# Reading a nanobody interface, edit by edit

The target is a RelE/StbE family addiction module toxin from Bacillota.

Target sequence: MKYKIVRTDKADEQLREITFYIAEDSGSIDIALNYLDKIEAAINDLEDFSMSGSIPRYSILRKQGYRVLIVERHLIFYKVDDNKRTVIIYAIVDGRREYRNLI

Starting nanobody, numbered sequentially along its chain: QVQLQESGGGLVQPGGSLRLSCAASGFTISKMAMSWVRQAPGEGREWVSSIRRYKGRTYYADSVKGRFTIARDNVKNTLYLLMDSLKSDDTAVYYCARGFLFGGRLLINYWGQGTQVTVSS

Computed backbone of the complex, before any changes:
């Protein structure tokens, strides 16, 4: 049975900001849509592979129980609630920037 | 050189069915998100349904969920909208589009010319 995927309002806002920034910066809706598709495909794979993400680099995030997916230059931070069979997406951030205060 | 050409619209009685087709050229339909968007007279555009590249996942507006089915035929490079249990509120011009609804906004870069669907009561 698949895990349910839930995204926080913060994660949704961050994903929206990333997508629209790419469309504006690249001048191409196609580039932005393809990138969004990659992020959402990685997230949706957690329905079947909820524990597939890596352990976070920073100990504070590891201690809080985060796992991370890496898509190109972005990091997707999530937690797994096994009791509710739910994956919760908390943040989607640029991995090359200081992101600890954005999670 | 991207072109989208809709067909299959027409006049139908309430409770009836139609299949809309959208022949695509200039790109491979399975490599892009594709949508149906409709516009009733005097109204704004209303997103109806999308099919995404990833696993062909499908999405529907609440107003059509359970009645409409989006599908694609990758051999014919054609998008379909199968419409069942049609209501007078479904009367609109239906557009095939490349892109989809995201964050409450249509991210669409190519539109077809539209096909009229009329559900007479």
């Amino acid at each position: 049975m698949k895990y349910k995927i839930v995204r926080t309002d913060k994660a949704d806002e961050q994903l929206r900001e990333i997508t629209f920034y790419i469309a504006e910066d690249s001048g191409s809706i196609d580039i932005a849509l393809n990138y969004l598709d990659k992020i959402e495909a990685a997230i949706n794979d957690l329905e079947d592979f909820s524990m597939s993400g890596s352990i976070p680099r920073y100990s504070i995030l590891r201690k809080q129980g985060y796992r991370v997916l890496i898509v190109e230059r972005h990091l997707i931070f999530y937690k797994v609630d096994d009791n509710k069979r739910t994956v919760i997406i908390y943040a989607i951030v640029d991995g090359r920037r200081e992101y600890r205060n954005l999670i | 050189q991207v072109q989208l050409q809709e067909s299959g619209g027409g006049l139908v009685q309430p409770g009836g069915s139609l299949r809309l087709s959208c022949a695509a050229s200039g790109f491979t339909i399975s490599k892009m998100a594709m949508s149906w968007v409709r516009q009733a007279p005097g109204e704004g555009r209303e997103w109806v349904s999308s099919i995404r590249r990833y696993k062909g996942r499908t999405y529907y507006a609440d107003s059509v969920k359970g009645r409409f089915t989006i599908a694609r035929d990758n051999v014919k490079n054609t998008l379909y909208l199968l419409m069942d249990s049609l209501k007078s509120d479904d009367t609109a011009v239906y557009y095939c589009a490349r892109g989809f609804l995201f964050g409450g906004r249509l991210l669409i870069n190519y539109w077809g010319q539209g096909t009229q669907v009329t559900v007479s009561s």

Every structure and binding effect described here is computed rather than measured.

## Side chains of CDR2 and CDR3

Problem: The binder's Tyr54, in CDR2, rests against the target's Ala41 and Asn44 and hydrogen-bonds to its Asp45. What does Tyr54Asn do?

Solution: Predicted affinity falls relative to the starting design, and the candidate cannot be placed reliably on the target. Asparagine can form hydrogen bonds, but probably lacks the reach and broad surface of the ring.

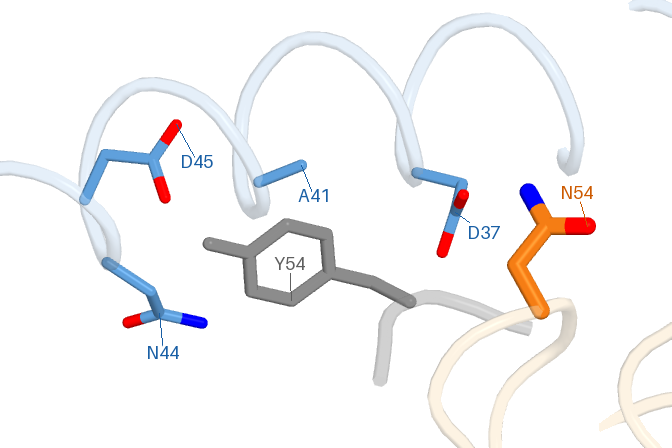
Tyr54Asn is overlaid on the earlier pose, with the old side chain gray, the new one orange, and target Ala41, Asn44 and Asp45 blue. Each close-up shows one of several predicted models, with close polar atoms joined by dashes; some don't hold up in repeat predictions, and the text doesn't count them.

Problem: In CDR3, Phe102 lies against the target's Leu15, Arg16, Thr19 and Leu36. How does Phe102Gln fare?

Solution: It lowers predicted affinity and leaves the binding geometry uncertain. A polar amide is likely a poor match for this largely nonpolar patch.

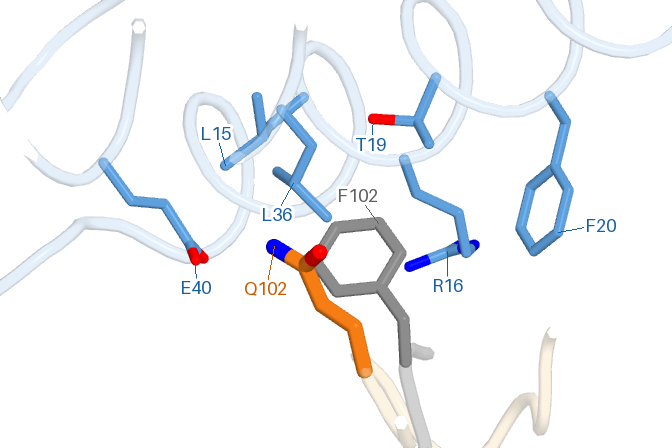
Phe102Gln is overlaid on the earlier pose near target Leu15, Arg16, Thr19 and Leu36.

Problem: Arg57 in CDR2 forms a salt bridge with the target's Glu47. What follows from Arg57Tyr?

Solution: Predicted affinity falls, with no dependable model of the complex. Tyrosine cannot supply the positive charge, which may matter in this sequence, or its ring may fit poorly.

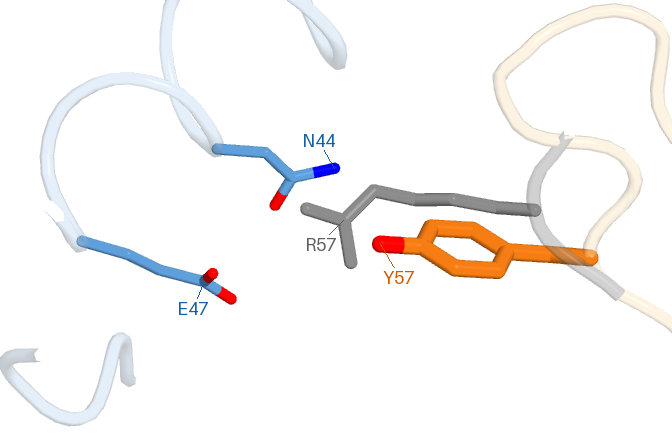
Arg57Tyr is shown with target Asn44 and Glu47.

Problem: Phe100 in CDR3 contacts the target's Leu33 and Leu36. Which way does Phe100Leu move the prediction?

Solution: Predicted affinity rises, making this the best design so far, and the edit is carried forward. Leu100 keeps only the Leu33 contact, while the binder's Phe102 now also reaches target Phe20. A smaller side chain may let the loop settle more comfortably.

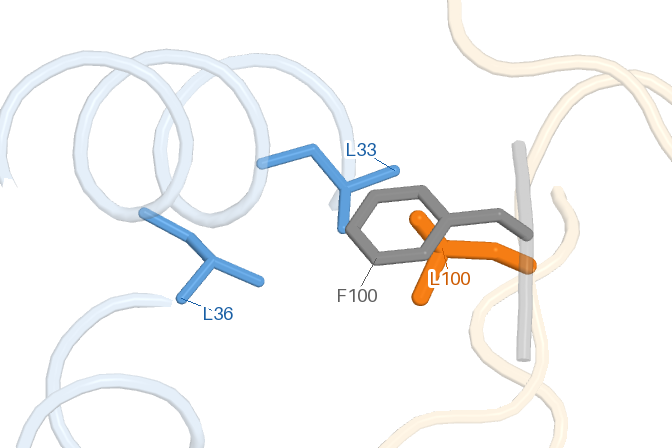
Phe100Leu is shown with target Leu33 and Leu36.

## CDR2 opposite Asp37 and Glu40

Problem: The binder's Arg52 forms salt bridges with the target's Asp37 and Glu40. What is the effect of Arg52Thr?

Solution: Predicted affinity falls sharply, and no clear binding mode emerges. Short, neutral threonine presumably leaves both carboxylates without their partner.

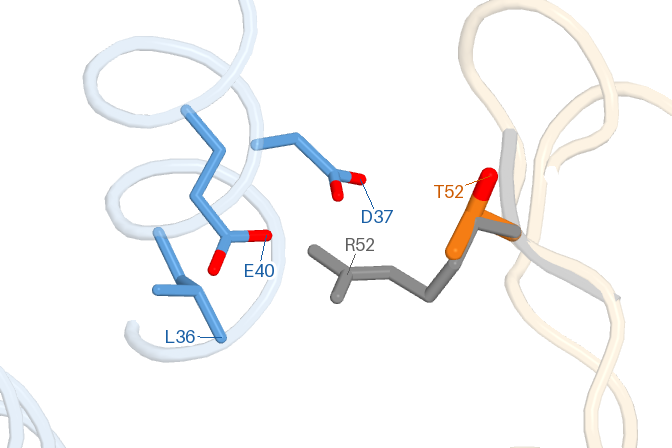
Arg52Thr is overlaid on the earlier pose near target Asp37 and Glu40.

Problem: Arg52Val puts a nonpolar side chain in place of the same salt-bridging arginine. How does it compare with the best design so far?

Solution: The fall in predicted affinity is large, and the candidate's placement is unreliable. Valine offers acidic residues neither a charge nor a side-chain hydrogen bond, which is the likely cause.

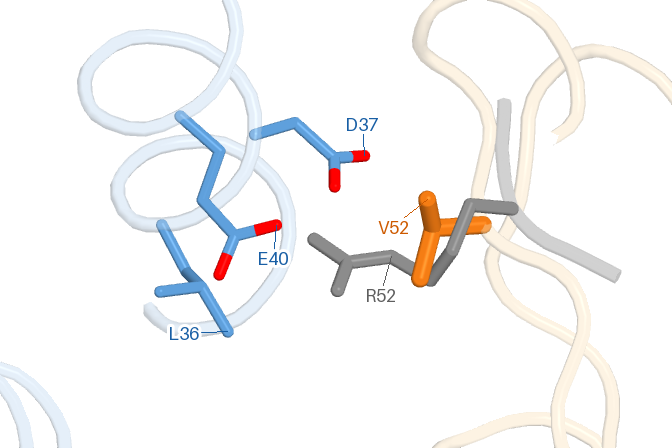
Arg52Val is shown with target Leu36, Asp37 and Glu40.

Problem: Arg52Trp presents a large aromatic ring to the same acidic pair. What happens?

Solution: Predicted affinity falls steeply, again without a trustworthy pose. Since polar, aliphatic and aromatic replacements all fare badly, the position appears to need arginine's combination of reach and positive charge.

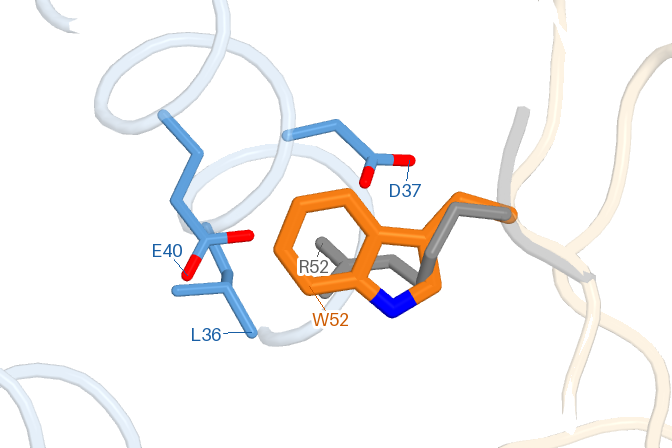
Arg52Trp is overlaid on the earlier pose near target Leu36, Asp37 and Glu40.

## Along the target's helices

Problem: Gly103 in CDR3 only grazes the target's Arg16 and Phe20. What does Gly103Leu bring?

Solution: It brings a large fall in predicted affinity and an unresolved binding mode. The loop may lack room for leucine, or may rely on backbone angles that glycine adopts most easily.

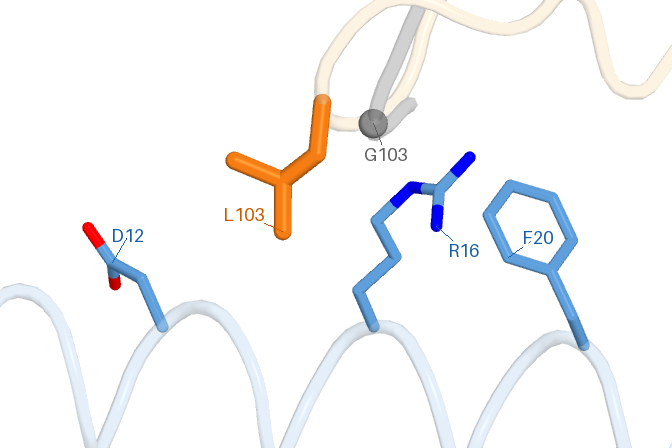
Gly103Leu is shown with target Asp12, Arg16 and Phe20.

Problem: Tyr54Asp replaces the CDR2 ring that meets the target's Ala41, Asn44 and Asp45. How does the prediction respond?

Solution: Predicted affinity falls. Asp54 makes no lasting contact, and the binder's Phe102 loses target Phe20. The binder's Arg53 gains a salt bridge to target Asp37, and its Lys55 moves away from the like-charged target Lys2, but these do not compensate. As with asparagine, losing the ring's packing is a plausible cause.

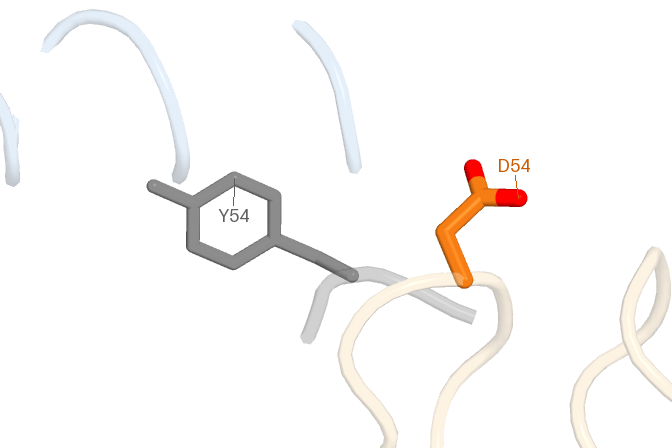
Tyr54Asp is shown with the old binder overlaid on the new pose and no target residue near enough to draw.

Problem: Asn109 in CDR3 touches the target's Ile29 and hydrogen-bonds to its Asp30. What comes of Asn109Asp?

Solution: Predicted affinity falls a long way, and the complex is poorly defined. The shape hardly changes, but a hydrogen-bond donor becomes a negative charge that probably repels Asp30.

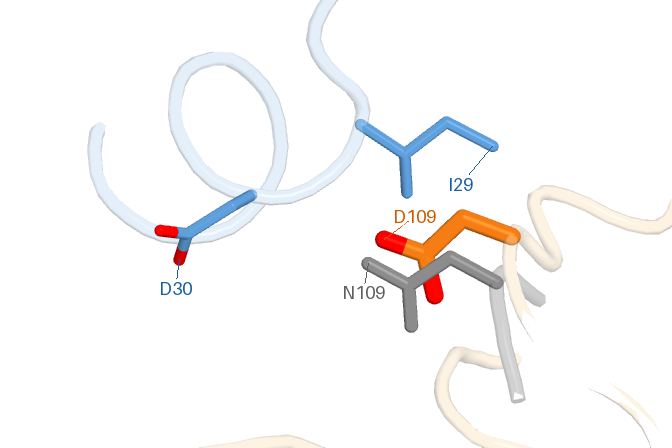
Asn109Asp is shown with target Ile29 and Asp30.

Problem: Arg53 in CDR2 makes only glancing contact with the target's Asn34 and Asp37. How does Arg53Trp turn out?

Solution: There is a steep fall in predicted affinity, with no reliable pose. The sparse contacts do not explain it, though positive charge near an acidic surface may help at a distance.

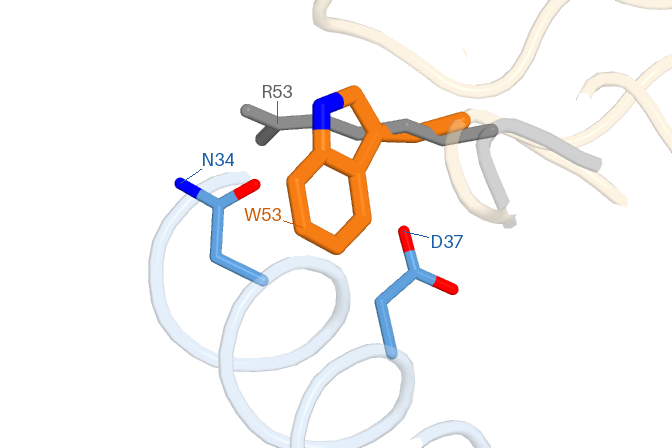
Arg53Trp is shown with target Asn34 and Asp37.

Problem: In the best design so far, Phe102 contacts the target's Leu15, Arg16, Thr19, Phe20 and Leu36. What does Phe102Val do?

Solution: Predicted affinity falls greatly, and the candidate finds no convincing position. Valine is hydrophobic too, but in this sequence it may cover too little of the patch to anchor the loop.

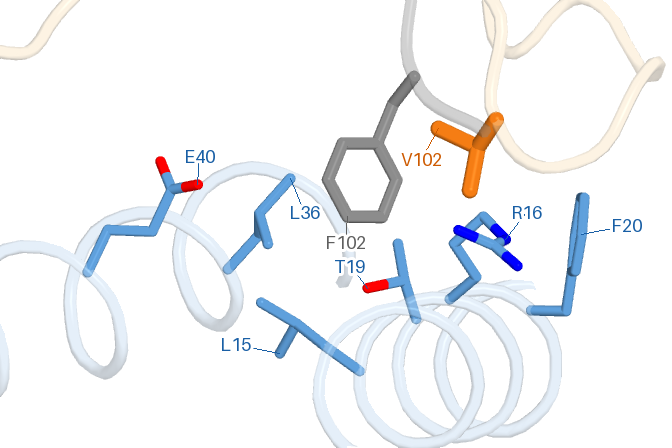
Phe102Val is shown with target Leu15, Arg16, Thr19, Phe20 and Leu36.

Problem: Ile108 in CDR3 just brushes the target's Ile29. Where does Ile108Asp lead?

Solution: It leads to much lower predicted affinity and an uncertain complex. So faint a contact cannot account for that. The new charge might repel target Asp30, or isoleucine might support the loop's shape.

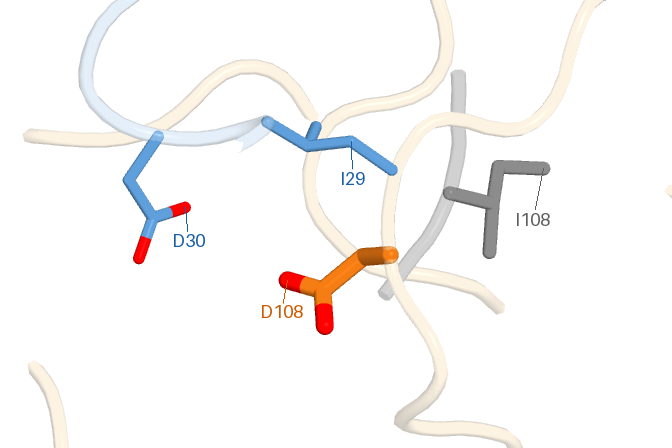
Ile108Asp is overlaid on the earlier pose near target Ile29 and Asp30.

## CDR1 and CDR3 around Phe20, Asp30 and Leu33

Problem: Met32 in CDR1 has marginal contact with the target's Asp30. What is the effect of Met32Tyr?

Solution: Predicted affinity rises, and the edit joins Phe100Leu in the best design so far. Tyr32 also only skims Asp30, and the binder's Phe102 loses its contact with target Phe20, so the contacts leave the gain unexplained.

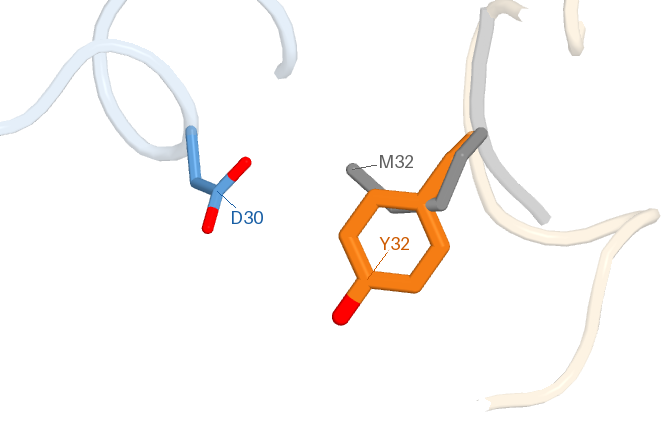
Met32Tyr is shown with target Asp30.

Problem: Arg105 in CDR3 leans on the target's Phe20. How does Arg105Trp fare?

Solution: Predicted affinity falls heavily, and the binding geometry is unclear. Arginine can lay its flexible chain and flat charged tip against an aromatic ring, a fit that rigid tryptophan may be unable to copy here.

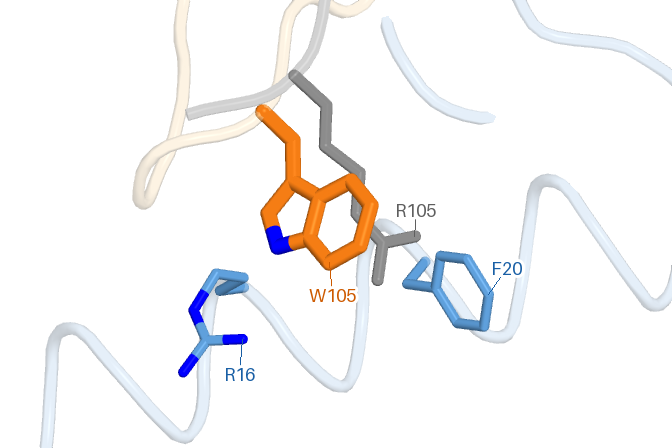
Arg105Trp is shown with target Arg16 and Phe20.

Problem: With Tyr32 in the binder, Phe102 touches the target's Leu15, Arg16, Thr19 and Leu36. What does Phe102Val do in this setting?

Solution: Predicted affinity holds about level, and Phe102 is retained. Val102 meets target Arg16, Thr19 and Phe20, the binder's Tyr32 settles against target Asp30, and its Lys55 no longer lies near target Lys2. The same edit was very costly alongside Met32, so Tyr32 may make the interface less dependent on the phenylalanine ring.

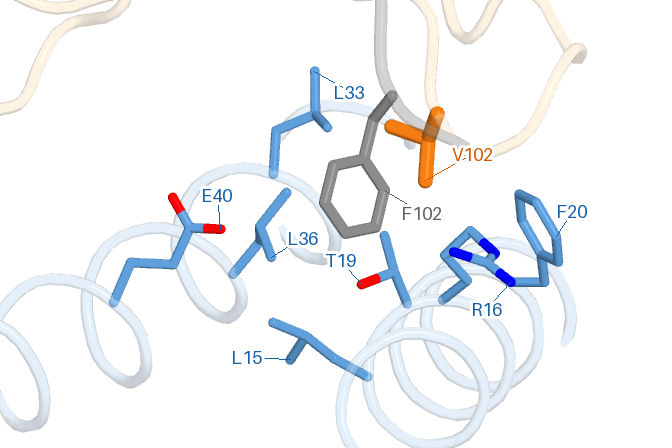
Phe102Val is shown with target Leu15, Arg16, Thr19, Phe20 and Leu36.

Problem: Leu100 in CDR3 sits against the target's Leu33. What follows from Leu100Ala?

Solution: Predicted affinity rises, and this candidate becomes the best design so far. Ala100 still touches Leu33, while the binder's Tyr32, Arg52 and Tyr54 gain packing against target Asp30, Leu36 and Asp37, respectively. The binder's Lys55 moves clear of target Lys2, its Tyr54 leaves target Asn44, and its Arg57 gives up the salt bridge to target Glu47. Less bulk at position 100 seems to let the whole binding face reseat.

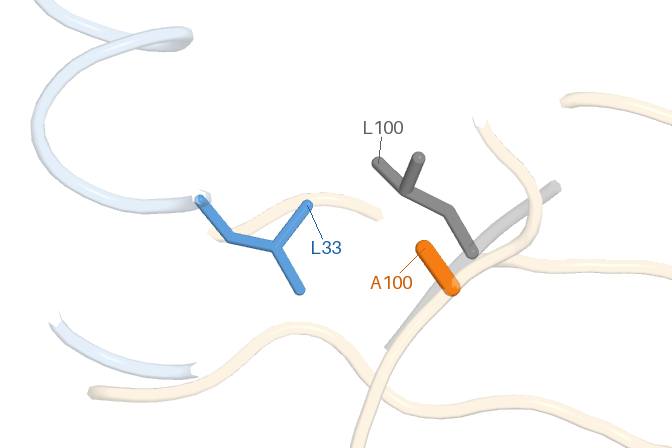
Leu100Ala is shown with target Leu33.

Problem: Gly103Ser adds a small polar side chain where CDR3 lightly touches the target's Arg16 and Phe20. Which way does the prediction go?

Solution: Predicted affinity falls, even though Ser103 packs against both residues and the binder's Phe102 regains target Phe20. Together with the leucine result, this suggests that glycine's compactness or backbone freedom is worth more than added contact.

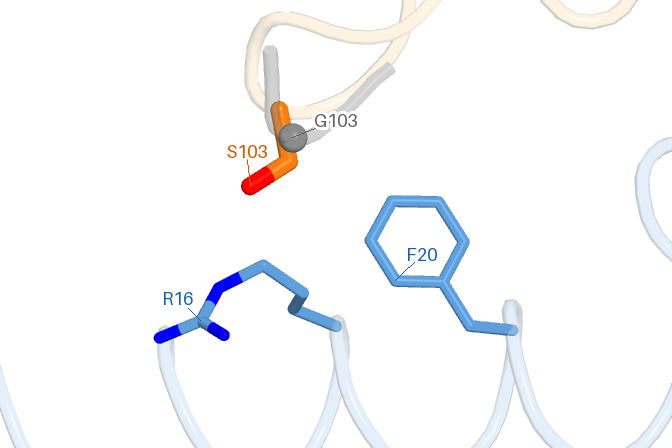
Gly103Ser is shown with target Arg16 and Phe20.

Problem: Arg98, at the base of CDR3, forms a salt bridge with the target's Asp30. What does Arg98Tyr do?

Solution: Predicted affinity falls sharply, and no well-defined complex results. The likely reason is that Asp30 loses its positive partner.

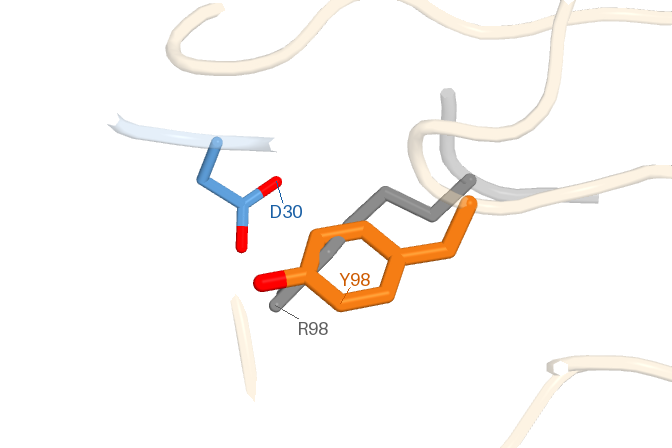
Arg98Tyr is overlaid on the earlier pose near target Asp30.

## The whole interface

The best design overall carries Met32Tyr and Phe100Ala, the latter reached by way of leucine. Its predicted affinity is far above that of the start, and its interface is modelled with confidence.

Final nanobody: QVQLQESGGGLVQPGGSLRLSCAASGFTISKYAMSWVRQAPGEGREWVSSIRRYKGRTYYADSVKGRFTIARDNVKNTLYLLMDSLKSDDTAVYYCARGALFGGRLLINYWGQGTQVTVSS

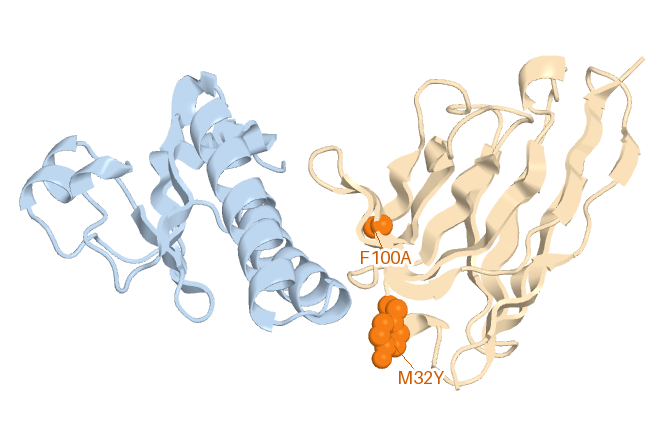
The final complex has the target in pale blue, the binder in pale orange, and the side chains from Met32Tyr and Phe100Ala as orange spheres.

The predictions favor a binder that meets the target's acidic helical face with positive charges and hydrogen-bond donors. Arg52 pairs with target Asp37 and Glu40, while Arg98 and Asn109 engage target Asp30. They also favor keeping the binder's Arg53 and Arg57, although neither forms a salt bridge in the final model.

For packing, they favor Tyr54 against target Asp37 and Ala41, Tyr32 against target Asp30, and Arg105 against target Phe20. The binder's Phe102 covers the patch around target Leu15, Thr19 and Leu36, and valine matches it only once Tyr32 is present. The binder's Leu107 touches target Ile29 and Leu33 but is never varied. Small residues are preferred at two CDR3 positions, alanine at 100 and glycine at 103.

The predictions disfavor aspartate at binder positions 54, 108 and 109, neutral replacements for Arg52 or Arg98, tryptophan at 53 or 105, and amides in place of the rings at 54 and 102. They also suggest care with residues that scarcely meet the target, since editing these can move predicted affinity in either direction.